A nanobody against a Caldicellulosiruptor TPR protein

We start with a 125-residue nanobody, modelled against a largely helical surface of its target, a tetratricopeptide TPR_1 repeat-containing protein from Caldicellulosiruptor.

Here is the target: MAEWWEIKLNPKKLKKMIETKLEEIKNDERYGIMDNFAFIAAGRYYMYLGDFEEGKKYILKAIEVKKKDIDTFIKECGYESEAVAINKVRLAKMYRWVGEMDKLKQECLEAANIFRKIYEEEKKTDSVLVLYPDSSRDFYVAWSAAEYYLGNYQMAVDVEKIYAKNTFGIVSSGLAEYILKKDVQALKNQIKILVEGIIEFKCAPNYDTNVYDPWHWYEEAKKIAGLPGIFSLFDLSPPLLPIW

And here is the starting nanobody: QVQLQESGGGLVQAGGSLRLSCTTSGFTPSDVVDSWFRQAPGEEREFVGAIDSSGFRTDYADSVEGRFTISRDNAKNTFYLQMNSLKTEDTAVYYCARLYGDFGKARHPNAYHVWGQGTQVTVSS

The two are predicted to dock like this:
């Protein structure tokens, strides 16, 4: 019997999902393509299969691809651009999965500085960012995540107030609020919602780059709560809001 | 700077089909949005459809949904617009474009960073 907070994955299905992603990677390599989506998926699937060394190997490959992507975005859009900031947060999430906490925080700090600057500048104009915040979902979700990882919990909550006027909550903002208020029951409820959503929508453990990466936030919520999970294997810091 | 080049435009009879291609000057980075817009004479550019670099997320204007399909082949650095059941109202210059960032901005032409030169599509009755 699984615990109420636990998701058990079928090892045969995981192995088949891995085989599919390895075939995709092999085919992409024939054409010189380096697809970080396939690397992240393979890496996470291996980790849930219990092969953490192989899982880490593939996440490290995804990190190298994302670093090249960021170099491209700097050239095309400038350093202080939304594309750069969002992708630094995507990179930071990959560092989370391999336990590189100092690098995660560095990328989040750089991203948060860019997000804050862009928001303050665009607040003064009729920009898409300000007038249509639901069209800028990736911006606000990534900004909240960066502030959350920096420990700027009130800022992560404030970011949601801008975006959630239009109906959807940001998981990192919720987690930040539960930590600020020491609200253990809300944290338990968030974990339950993530588990139920993953199961109901049959979400694979691969990533959603932008809006709904429920497996990432499920692992983060467990780490905060002091529950076993992928992040507790190589992040030995104490839980921020233990539920036990 | 990446460059985008449209091809495949031309004259086609109503009810016919046409496939446009947009070739990019380098490999597609992860997490970009590639799209098609069109502009009839005297009109503003109109969103047609968008696809992300993975191919999983797509979006279409209501006026073309069910008739047009956007797809991509990253091995060829190309994305496509398959246009079926063409109408005279589809006559326009078609532009490909690239957005670095948020897919939620795909319908907003002012968000796009790079544009192609355009290819004429003419649908005759």

Numbering runs sequentially along each chain and follows no antibody scheme. The binder's CDR1 loop sits by target K66, D69, F73 and R90, while CDR3 reaches from target F73, past E82, to the stretch from S135 to F139. Every structure and every mutation's effect comes from computation, and none is measured. Each round mutates the baseline, the best binder so far.

1. We begin with Y100G+K105F in CDR3. Y100 rests on target F73, E76 and C77, while K105 forms a salt bridge with target E82 and touches V128, S135 and S136. The predicted outcome is a large loss of binding. The variant cannot be placed reliably; losing the ring, the charge or both may be responsible.

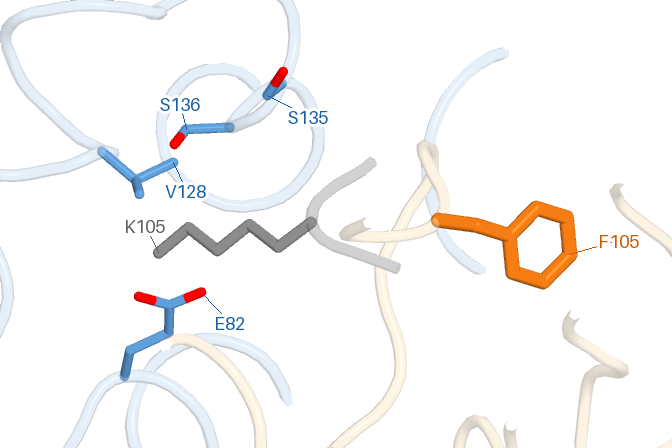
K105F laid onto the earlier design's pose, with the old side chain gray, the new one orange, and target E82, V128, S135 and S136 blue. Each close-up shows one of several predicted models, with close polar atoms joined by dashes; the text follows the consensus of the predictions, so the two can differ.

2. Next comes D31L+Y100F. D31, in CDR1, pairs with target K66 and R90, and Y100 lies against target F73. With these mutations, predicted affinity falls sharply, and no dependable pose emerges. Leucine cannot form salt bridges, but the missing tyrosine hydroxyl could matter too.

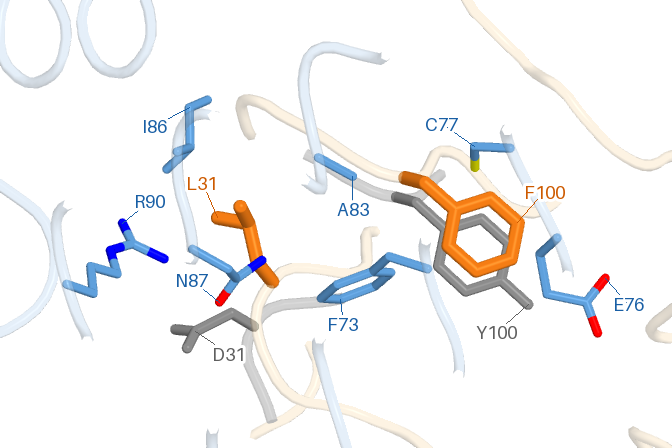
D31L+Y100F beside target F73, E76, C77 and R90.

3. Now take S30Y+G101D. S30 hydrogen-bonds to target N36 and D69, and G101 grazes target A83 and D138. Grafting the pair onto the baseline greatly loosens its modelled grip. We have no trustworthy pose, so crowding at either small residue is only a guess.

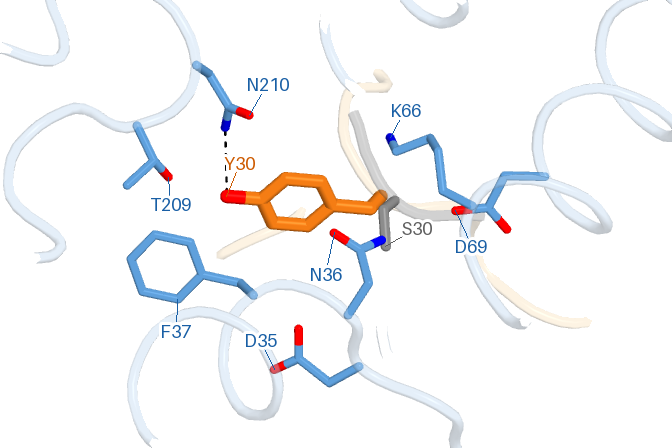
S30Y among target N36, F37, K66 and D69.

4. Y100L+G104W replaces the ring on target F73 and a glycine that brushes target S135. Predicted affinity goes far down, leaving the binder's position uncertain. Leucine may fit less well than a flat ring, or tryptophan may overfill the loop.

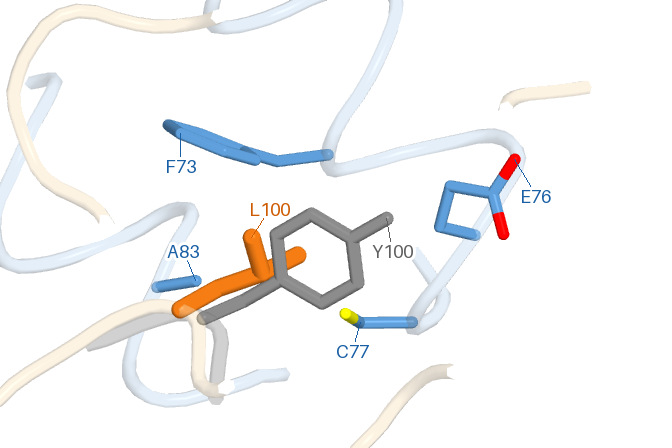
Y100L facing target F73, E76, C77 and A83.

5. S30G+Y100L removes the serine hydroxyl near target N36 and D69, along with the ring on target F73. In summary, it is a large predicted setback, without a reliable pose. Every Y100 replacement so far has fared badly, though always alongside another mutation.

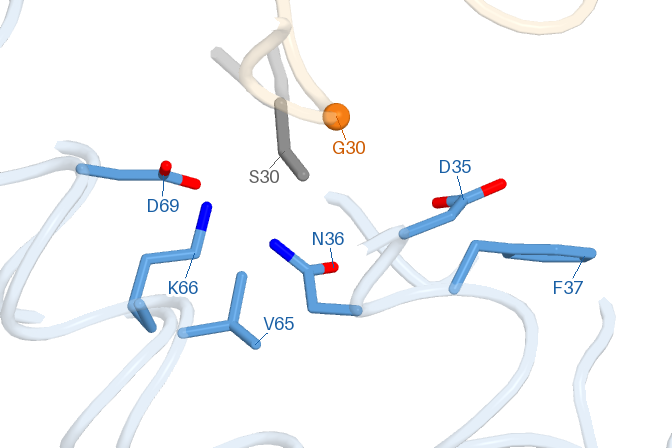
S30G near target N36, F37 and D69.

6. We move to CDR2 with F56Y+R57F. F56 has no lasting target contact, and R57 just reaches target N210. The pair improves predicted binding and becomes the baseline. Y56 makes no steady contact either, and F57 only skims target D208, so contacts do not explain the gain.

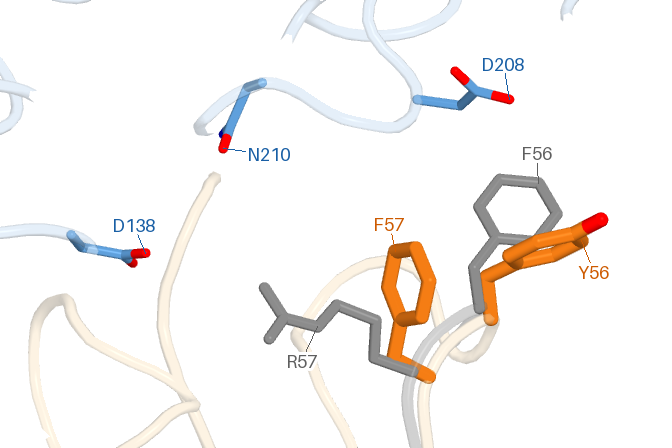
F56Y+R57F with target D138, D208 and N210.

7. S30D+K105T changes the serine bonded to target D69 and the lysine paired with target E82. The computed outcome is a large loss of binding. No pose is credible, but chemistry suggests two causes: aspartate may repel target D69, and threonine cannot keep the salt bridge.

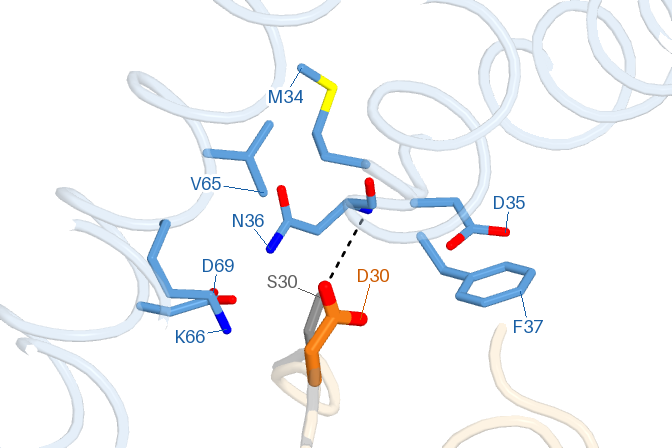
S30D beside target D35, N36, K66 and D69.

8. In S30D+G101L, that serine on target D69 changes along with the glycine grazing target D138. With both mutations, expected affinity falls steeply, and the placement is unresolved. Charge at the first site or bulk at the second could account for it.

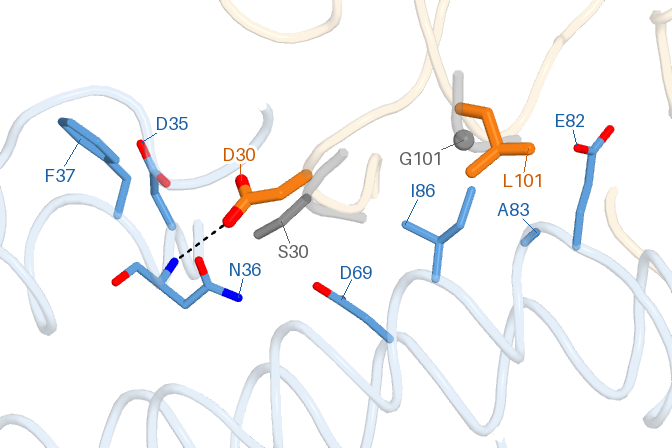
S30D+G101L with target N36, D69, E82, A83 and I86.

9. Consider D102R+H108V. D102 lies against target S136 and D138 and hydrogen-bonds to the latter's backbone, despite the nearby negative charges of target E82 and D138. H108 touches target V128 and Y132 and bonds to S135. These mutations greatly loosen the predicted grip, leaving no clear pose. Arginine seems suited to acidic neighbours, but perhaps fit matters more, or valine is too small.

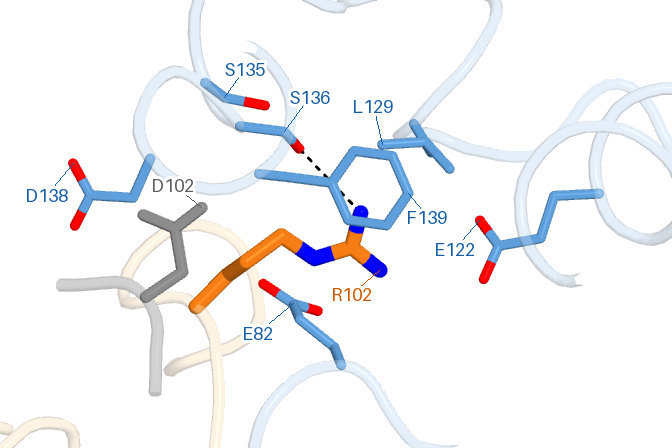
D102R among target E82, S136, D138 and F139.

10. H108F alone replaces the histidine that meets target V128, Y132 and S135. Predicted affinity stays about the same, so we keep the baseline. Phenylalanine rests against all three without the hydrogen bond, suggesting that a ring is enough here.

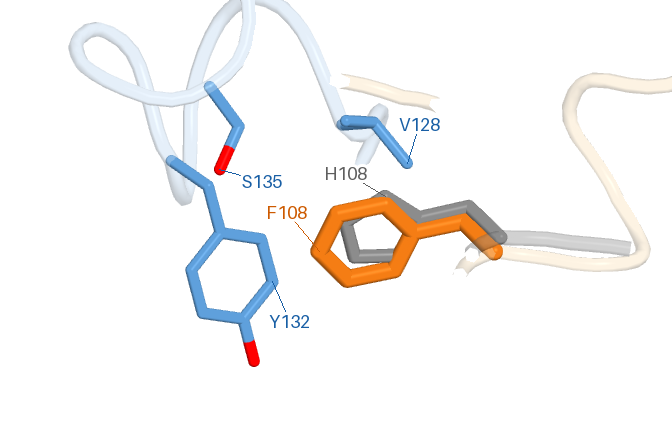
H108F against target V128, Y132 and S135.

11. D52I changes a CDR2 residue with no stable target contact. The prediction is a large improvement, and we carry it forward. I52 makes no steady contact either. Elsewhere, binder N74 now meets target I33, binder F103 meets target R90, and the backbone of binder D102 bonds to target E82, while binder D31 loses its salt bridge to target R90. The effect may be indirect, through how the loops settle.

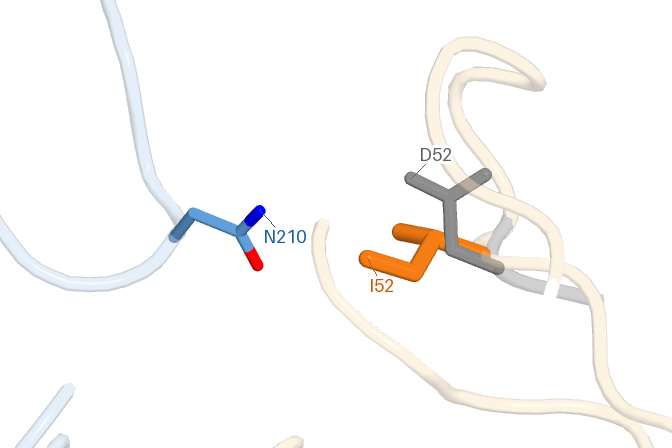
D52I shown with target N210.

12. D102N+G104A alters the aspartate holding the backbone of target D138 and F139, and a glycine lightly touching target S135 and D138. The pair weakens predicted binding severely. N102 bonds to target E82 and touches I86, giving up that backbone hold, while A104 presses on target R137. Either mutation might displace the loop.

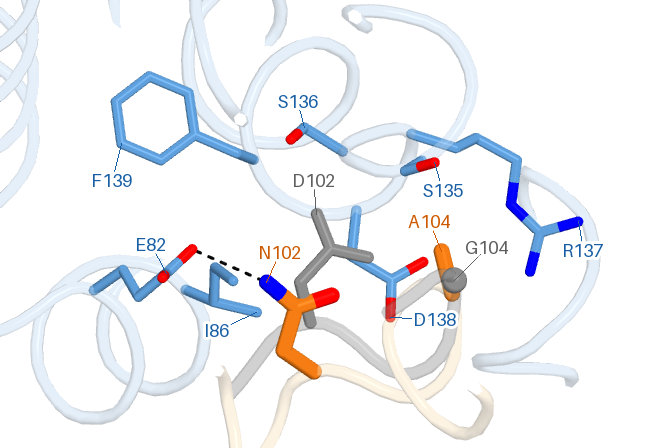
D102N+G104A near target E82, I86, R137, D138 and F139.

13. F57N replaces a ring that now has no consistent target contact. The predicted outcome is no real change, and F57 stays. Asparagine finds no steady partner either, which probably explains the indifference.

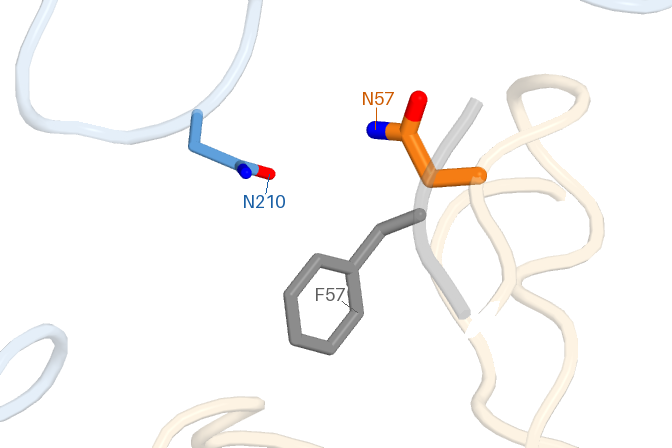
F57N shown with target N210.

14. Now we try F103K+H108F. F103 leans on target R90 and bonds through its backbone to target D138; H108 contacts target V128 and S135. With this pair, predicted affinity rises, giving a new baseline. K103 keeps the backbone bond, adds a salt bridge to target D138 and touches N210, though it sits near the positive R90. F108 covers target V128, Y132 and S135. Round 10 hints that the lysine matters more, but that was on a different baseline.

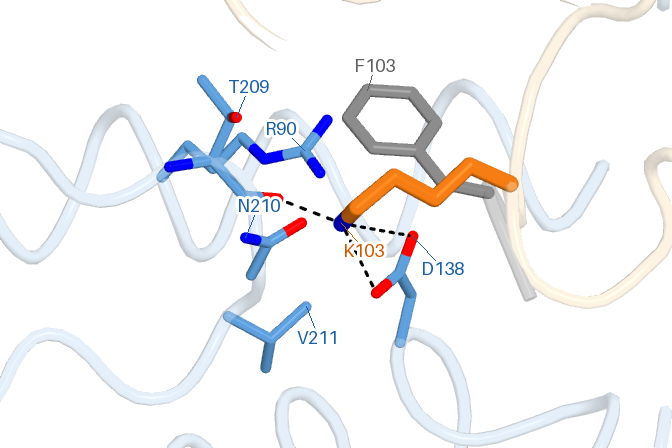
F103K among target R90, D138 and N210.

15. G101L enlarges a glycine that skirts target E82, A83, I86 and D138. Putting it on the baseline loosens the modelled grip greatly. Leucine nestles against target E82 and A83, but binder D102 and K103 lose their backbone bonds to target E82 and D138, respectively. A side chain here probably pushes its neighbours out of place.

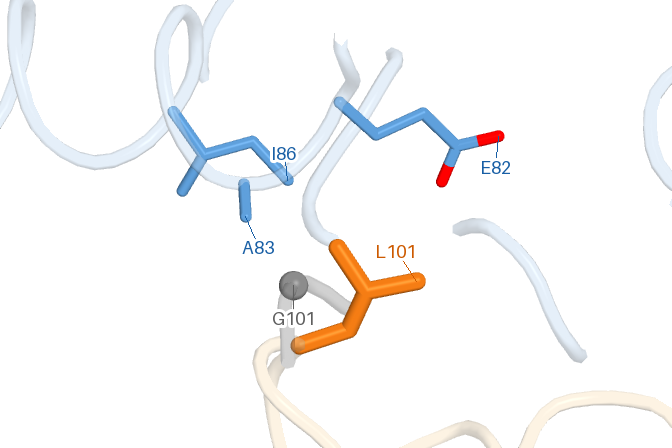
G101L against target E82, A83 and I86.

16. K103Y+G104S swaps the lysine paired with target D138 and the glycine beside target S135. Predicted affinity goes down sharply. Y103 lies on target D138, T209 and N210, and S104 bonds to the target backbone at S135 and R137. These contacts apparently cannot repay the lost salt bridge and binder D102's lost bonds to target E82 and R137.

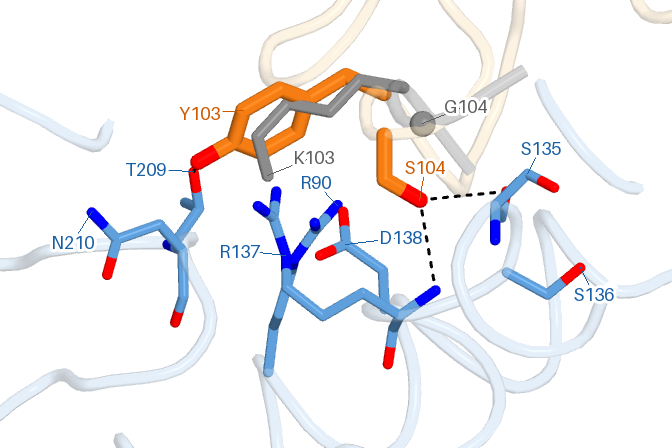
K103Y+G104S with target S135, R137, D138, T209 and N210.

17. S30Y+G101D returns on the current baseline, where S30 bonds to target D69 and G101 sits near target E82. In summary, it is again a large predicted setback. Y30 trades target D69 for D35 and F37, D101 brings its negative charge beside target E82, and binder D102 loses its bond to that glutamate. Either mutation could be the cause.

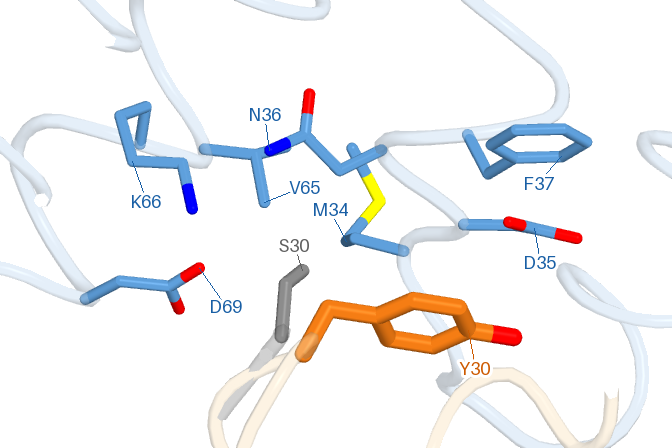
S30Y beside target D35, F37 and D69.

The best design carries D52I+F56Y+R57F+F103K+H108F. It is predicted to bind far better than the start, and its interface is modelled with confidence.

Here is its sequence: QVQLQESGGGLVQAGGSLRLSCTTSGFTPSDVVDSWFRQAPGEEREFVGAIISSGYFTDYADSVEGRFTISRDNAKNTFYLQMNSLKTEDTAVYYCARLYGDKGKARFPNAYHVWGQGTQVTVSS

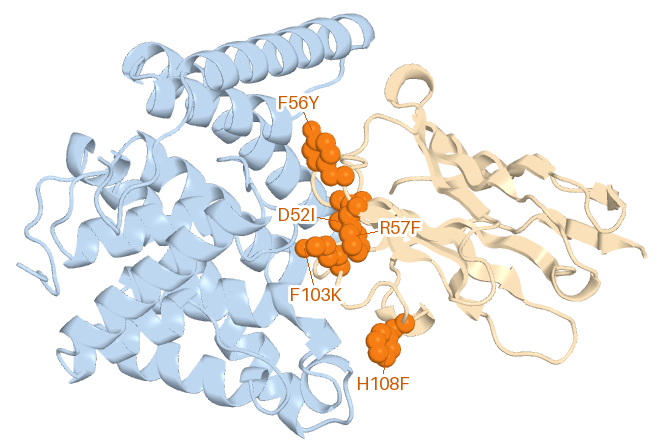
The whole final complex, with the target pale blue, the binder pale orange, and side chains that differ from the start as orange spheres.

So what does this target want? In CDR1, the predictions favor a small hydrogen-bonding S30 at target D69, an acidic D31 between target K66 and R90, and nonpolar P29 and V32 on target F73. In CDR3, they favor tyrosine at 100 against that same helix, glycine at 101 and 104, and D102 holding the target backbone from R137 to F139. Lysines at 103 and 105 answer target D138 and E82, and either histidine or phenylalanine serves at 108. Many of these preferences rest on paired mutations or on contacts alone.

Away from direct contact, the predictions favor isoleucine over aspartate at binder position 52 and tolerate asparagine at 57. They argue against bulk at 101 and, less directly, against enlarging 30 or 104, placing new acids beside the target's own, or trading CDR3's hydrogen bonds and salt bridges for extra packing.